Engineer: How does a nanobody grip a mostly helical surface crowded with glutamates, with lysine, arginine and a few nonpolar side chains mixed in? That is our site on a nuclease A inhibitor-like protein from Hymenobacteraceae.

Target sequence: MENTNASAFTNDLLQGLKQHSEGLYYLSETDAPFEVVHFPASQGQEPTNEELTDWAGKEAGEKVETVELRYFFRNMSKETAEMSEEEKAYAVRFQELQLFIEQHLQEAKVYRVGQRRITALVLGKPQTGGFAGLKTNLVET

Starting nanobody: QVQLQESGGGLVQAGGSLRLSCAASGNTFGIYVIGWYRQAPGKEREFVAAISYGGKTHYADSVKGRFTISRDNAKNTVYLQMNSLKPEDTAVYYCASIPLRYWGQGTQVTVSS

In silico complex, binder last:
């Protein structure tokens, strides 16, 4: 009998990331969905800039900026008095996505790769090793 | 991949109560935010209530204090308890994911005066 517990934990994690991000868009000058990503072969404590630029589909030497998870999601997760109750319920989806990431990925943070046309990699460490998370694209001026 | 099925609708006198159920099959919907929407003939579909995975609730102003949304994760079911019903609550009630990706087929609620 083969033990597949590590594969089952990974599949559950990736499915959870997909379910929690399903239908959500990162809002910028362009709205973009999230893609689940998994980099099991990377073994460092932190991703290198070379890894990040490669995973983002960007050229070597592109700018890499690290931001906190709470900062990255700040505009989509907030609830204000002016929002309808339905809009607030949608914002809760982002709050619970962020919570899922924090609970299941160690040291999660956001790597913004590029300028103006940015690929954002939300990455942390699953218990099975490597890095996992979400990828999206955004445009800022 | 998630199928939603509403039940519990029917005909009820004004001032009465009904309890609607939304059951999920396939994957559990305990992770999703689940909402109830309603549509009366000739009117736009409107938001009624929502409950998040963590149990946070939201209600349209028109139903606050009369309707209560809850969930039973063990049964993959979300409930809408509707009290003090009025004829203007007459509609087809749908449960759906938020954002709107998965919908049920709806259950009719008719409130007579």

Analyst: Charged groups need partners to repay the water they lose, while nonpolar surfaces need a close fit. All structures and binding changes here are computed, and none is confirmed by measurement. Numbering is sequential along each chain, with no antibody scheme.

Engineer: Each variant puts substitutions into the parent sequence, the best nanobody so far. Explain what S to D at position 52 with H to S at position 58 does to binding.

Analyst: It severely impairs predicted binding, and no reliable pose emerges. In the parent's CDR2, S52 hydrogen-bonds to target E96, and H58 rests against target E85, K88 and A89. Aspartate may repel E96 and serine may leave a gap, but their effects cannot be separated.

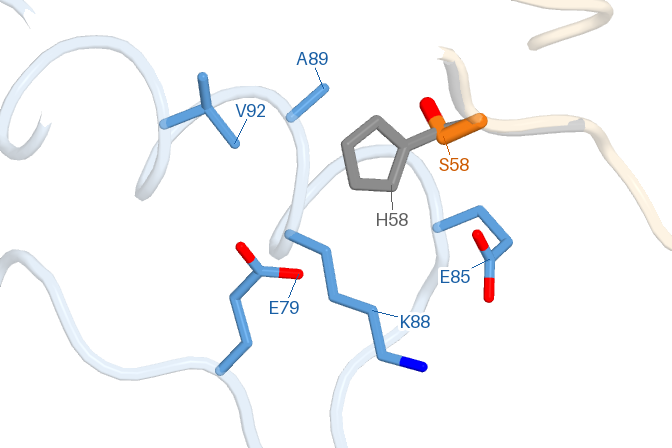
H to S at position 58, overlaid on the parent's pose near E85, K88 and A89, with the old side chain gray, the new orange and target residues blue. In every panel, a dashed line is a polar contact in that particular model; the discussion ignores those that don't recur across predictions.

Engineer: Would a variant with S to P at position 52 and Y to P at position 53 outcompete the parent?

Analyst: No, it is predicted to lose badly. P52 meets target V92, but the hydrogen bonds to target E96 from S52 and the backbone of binder Y53 and G54 vanish. Proline has no backbone NH to donate and may also distort the loop.

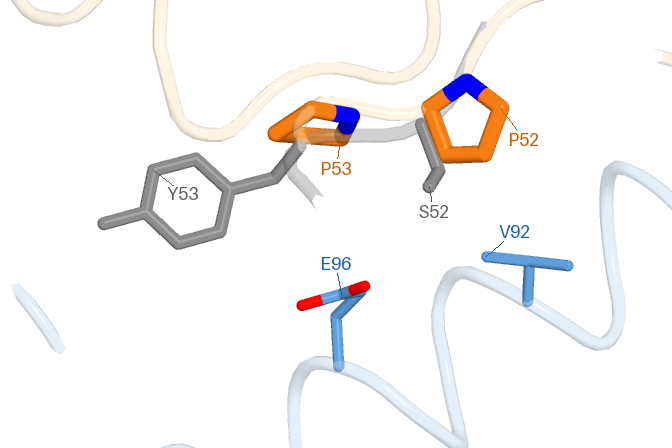
Prolines at positions 52 and 53, with target V92 and E96.

Engineer: Any binding penalty from Y to W at position 32 with P to N at position 99?

Analyst: Yes, a large predicted penalty, with no dependable pose. The parent's Y32, in CDR1, hydrogen-bonds to target E22, and its P99, in CDR3, sits against target G23 and Y90. Either added bulk or lost rigidity could be responsible.

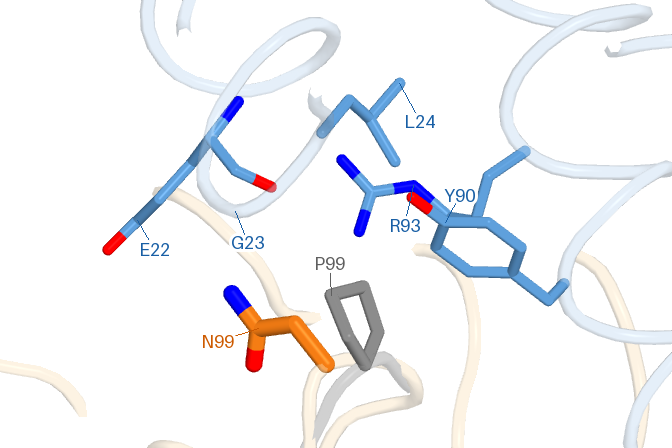
P to N at position 99, overlaid on the parent's pose near target G23 and Y90.

Engineer: Explain what R to E at position 101 does.

Analyst: It leaves predicted binding about unchanged. A CDR3 salt bridge to target E22 gives way to neighboring negative charges, so the contacts don't explain this tolerance. The parent stays.

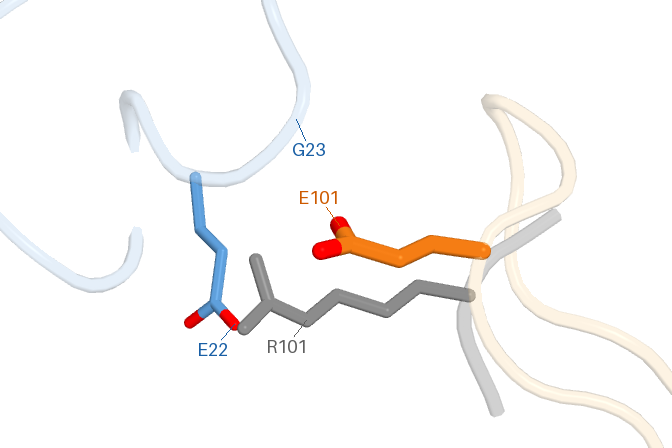
R to E at position 101, with target E22 and G23.

Engineer: Would S to G at position 52 outcompete the parent?

Analyst: Plausibly not; they look evenly matched in the model. Glycine gives up the hydrogen bond to target E96, while binder K56 and H58 gain bonds to target Q95 and E79. The serine hydroxyl appears dispensable, though we keep it.

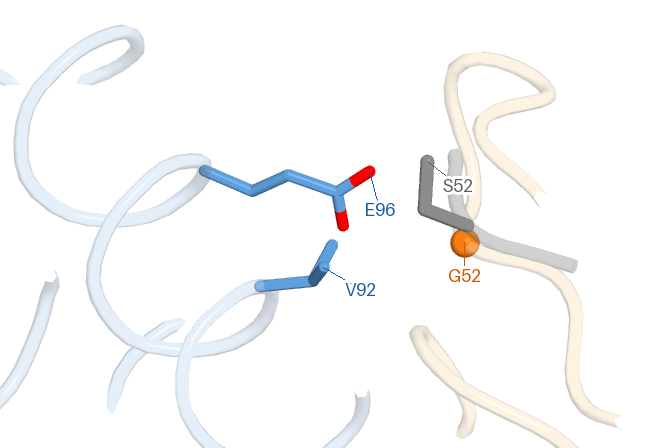
S to G at position 52, with target V92 and E96.

Engineer: Any penalty from Y to R at position 32?

Analyst: Yes, a predicted penalty. Arginine trades the hydrogen bond to target E22 for one to Q19, and lies against target H20 and R93. Binder I31 loses its contacts with Q19 and H20. Positive charge beside R93 may be part of the cost.

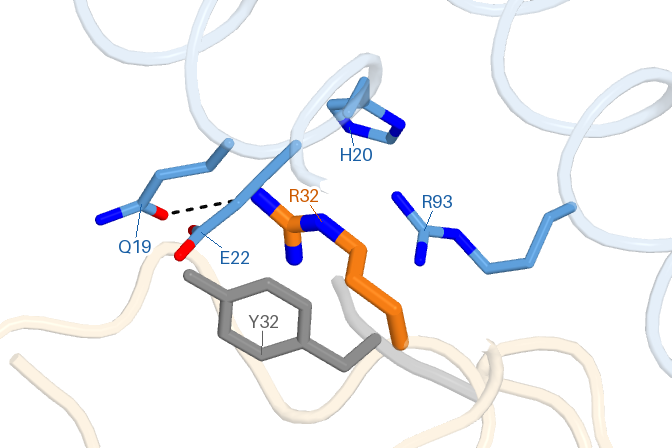
Y to R at position 32, with target Q19, H20, E22 and R93.

Engineer: Explain what L to R at position 100 does.

Analyst: It enhances predicted binding. This CDR3 leucine only grazes target E86, whereas the long, positive arginine forms a salt bridge with it, the likely source of the gain. Binder H58 also picks up a hydrogen bond to target E79. This becomes the parent sequence.

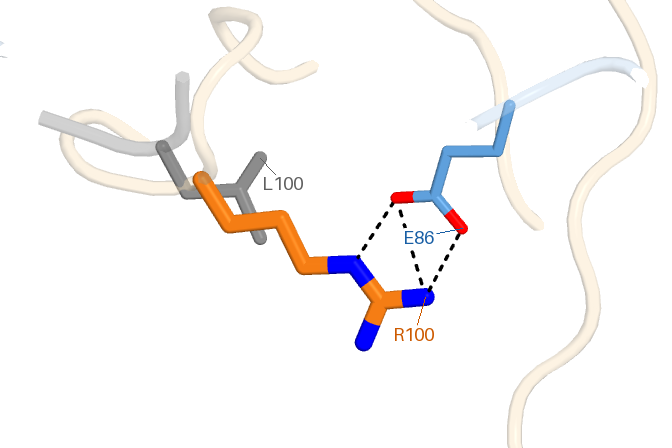
L to R at position 100, with target E86.

Engineer: Would F to Y at position 29 outcompete that parent?

Analyst: Plausibly not; the prediction has them level. Neither ring keeps steady contact with the target from this CDR1 position, so the parent stays.

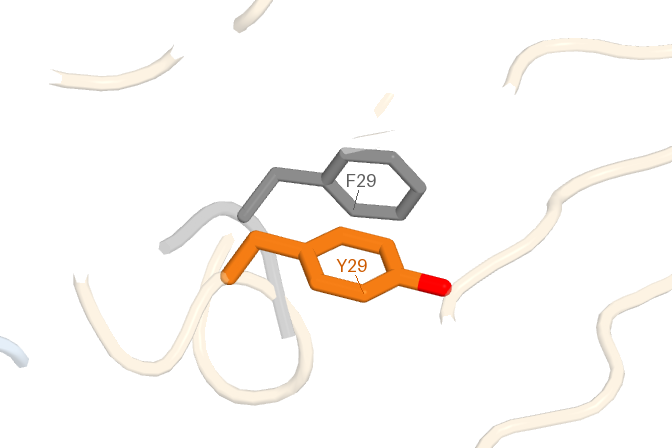
F to Y at position 29, with no target residue close enough to draw.

Engineer: Any penalty from S to R at position 52 with Y to K at position 53?

Analyst: Yes, a heavy one in the prediction, and the pose becomes uncertain. Positive charges might seem suited to target E96, but the parent holds it with a small serine and the loop backbone. Long side chains may disrupt that arrangement.

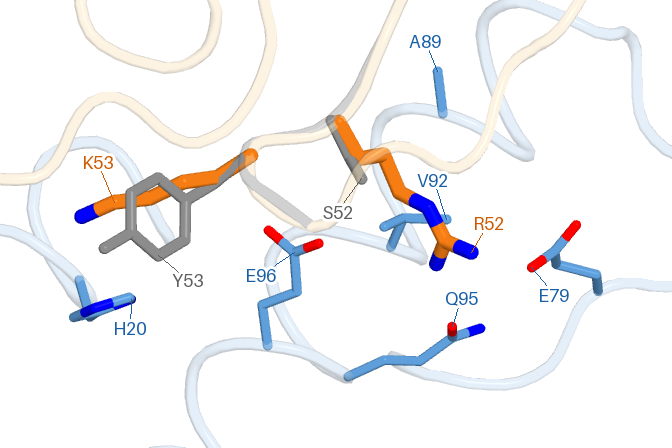
R52 and K53 overlaid on the parent's pose near target V92 and E96.

Engineer: Explain what H to F at position 58 does.

Analyst: It strengthens predicted binding. Phenylalanine loses the hydrogen bond to target E79 but keeps the contacts with E85, K88 and A89 and reaches V92. Binder Y59 gains a backbone hydrogen bond to E85. A nonpolar ring probably suits the alanine, valine and hydrocarbon stems of the charged residues. We carry it forward.

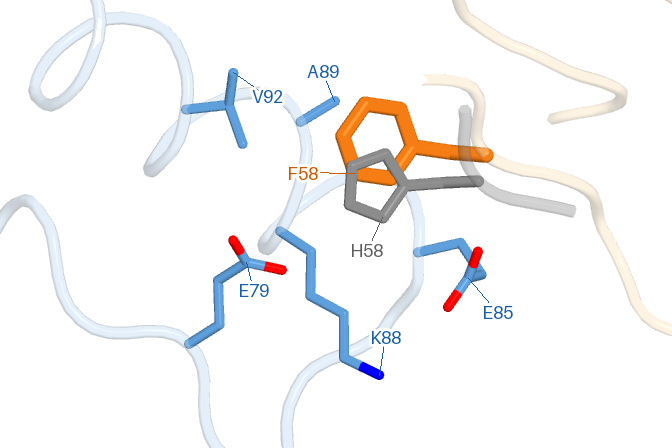
H to F at position 58, with target E85, K88, A89 and V92.

Engineer: Would Y to W at position 53 outcompete the parent?

Analyst: Plausibly not; the modelled contest is even. Tryptophan keeps the backbone bond to target E96 and adds contact with H20 and E96, without evident benefit. Tyrosine stays.

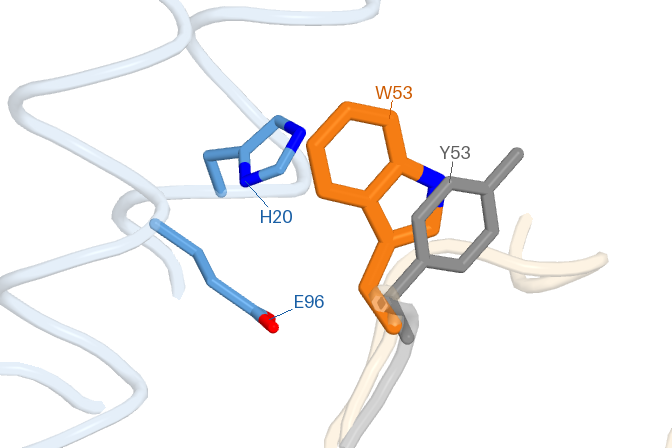
Y to W at position 53, with target H20 and E96.

Engineer: Any penalty from F to Y at position 29 with Y to V at position 32?

Analyst: None; it's a predicted bonus. In this parent, F29 touches target Q15 and Q19, and tyrosine extends that to K18 and E22. V32 keeps the contacts with target Q19 and H20 and adds R93. The backbone of binder G30 bonds to Q19 and R93, and that of I31 to Q19. Y29 alone was neutral in an earlier parent, so valine may let CDR1 settle closer, though it isn't tested alone. Both are carried forward.

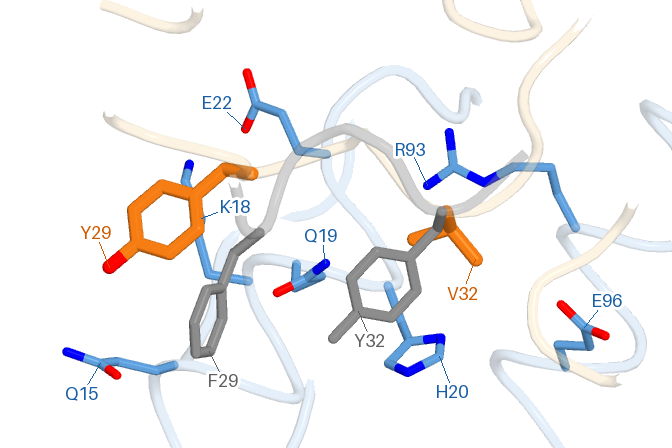
F to Y at position 29 and Y to V at position 32, with target Q15, K18, Q19, E22 and R93.

Engineer: Explain what Y to D at position 53 does.

Analyst: It impairs predicted binding. The backbone bond to target E96 disappears and a carboxylate sits near that glutamate, suggesting repulsion. Binder G30 also loses its bond to target R93.

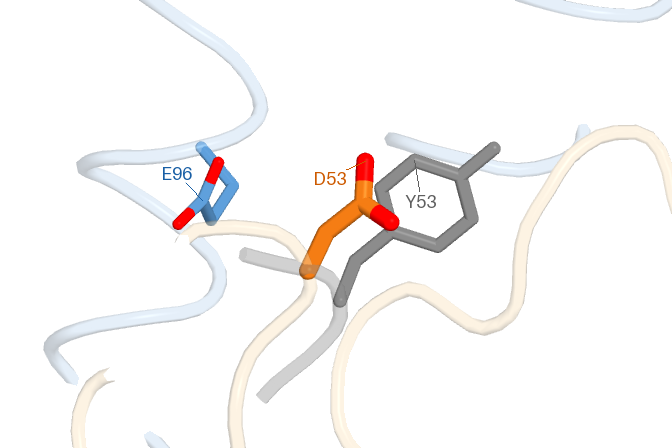
Y to D at position 53, with target E96.

Engineer: Would V to T at position 33 with G to L at position 54 outcompete the parent?

Analyst: Yes, the prediction says it would. T33 lies against target R93 as valine does. L54 keeps the backbone bond to target E96 and adds side-chain contact there, while binder K56 regains contact with target V92. Closer CDR2 packing may outweigh the loss of the G30 and I31 backbone bonds, but neither substitution can be credited alone. This is the new parent.

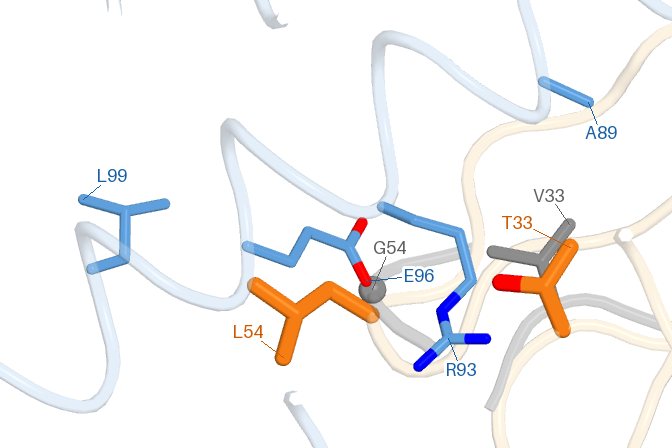
V to T at position 33 and G to L at position 54, with target R93 and E96.

Engineer: Any penalty from F to V at position 58?

Analyst: Yes, a large predicted one. Valine reaches target E85 but no longer K88, A89 or V92, and binder Y59 loses its backbone bond. Being nonpolar seems insufficient without the ring's reach.

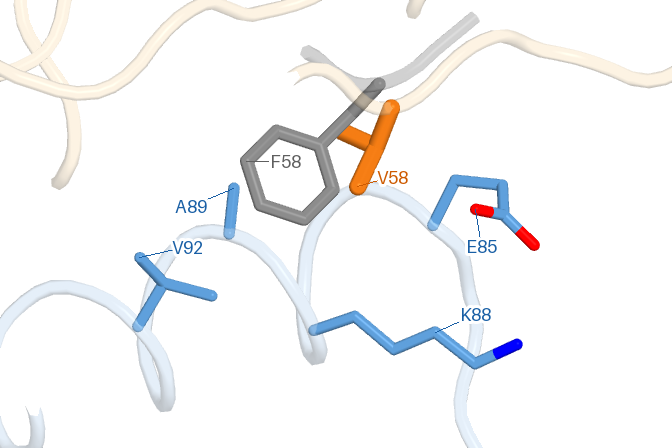
F to V at position 58, with target E85, K88, A89 and V92.

Engineer: Explain what V to T at position 32 with A to Y at position 50 does.

Analyst: It greatly weakens predicted binding. T32 adds a hydrogen bond to target R93, and Y50 presses against target A89 and bonds to its backbone, where alanine scarcely reaches. Yet binder Y37 and F47 lose packing against target E86, and F58 loses A89. Tyrosine may wedge the surfaces apart, although threonine could contribute.

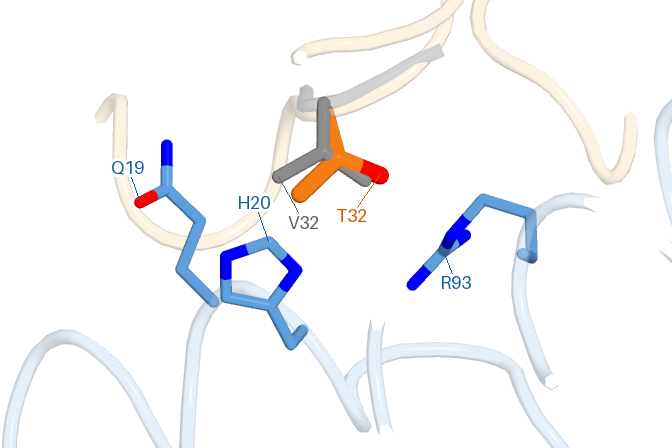
V to T at position 32, with target Q19, H20 and R93.

Engineer: Would Y to V at position 29 with Y to L at position 59 outcompete the parent?

Analyst: Plausibly not; they are predicted to tie. L59 keeps the backbone bond to target E85, which needs no particular side chain. V29 gives up target Q15, K18 and E22 and only brushes Q19, so those contacts may matter little. The parent stays.

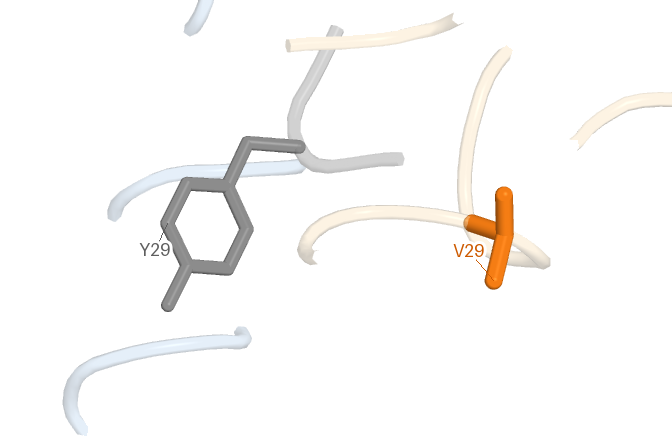
Y to V at position 29, with the parent overlaid on the new pose and no target residue close enough to draw.

Engineer: Which design comes out best overall?

Analyst: The one carrying Y29, V32, T33, L54, F58 and R100. Its predicted binding is far better than the start's, with a confidently modelled interface.

Final nanobody: QVQLQESGGGLVQAGGSLRLSCAASGNTYGIVTIGWYRQAPGKEREFVAAISYLGKTFYADSVKGRFTISRDNAKNTVYLQMNSLKPEDTAVYYCASIPRRYWGQGTQVTVSS

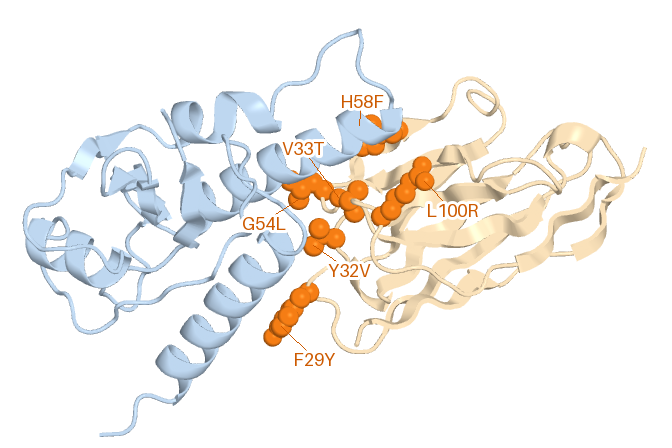
The final complex, with the target pale blue, the binder pale orange and the substituted side chains as orange spheres.

Engineer: What does this target want from a binder?

Analyst: The predictions favor phenylalanine at binder position 58, spanning target E85, K88, A89 and V92, and arginine at 100, pairing with target E86. They favor a CDR2 backbone that hydrogen-bonds to target E96, with a small residue at 52 and an aromatic at 53. Y29 with V32, and T33 with L54, are favored as pairs. Binder Y37, F47, I98 and P99 supply further contacts around target E85 to R93, though none is tested alone, while 101 tolerates either charge.

The predictions disfavor aspartate at 53, arginine at 32 and shrinking 58. Prolines or long positive residues at 52 and 53, and bulk at 50, also look risky, on evidence from paired substitutions only.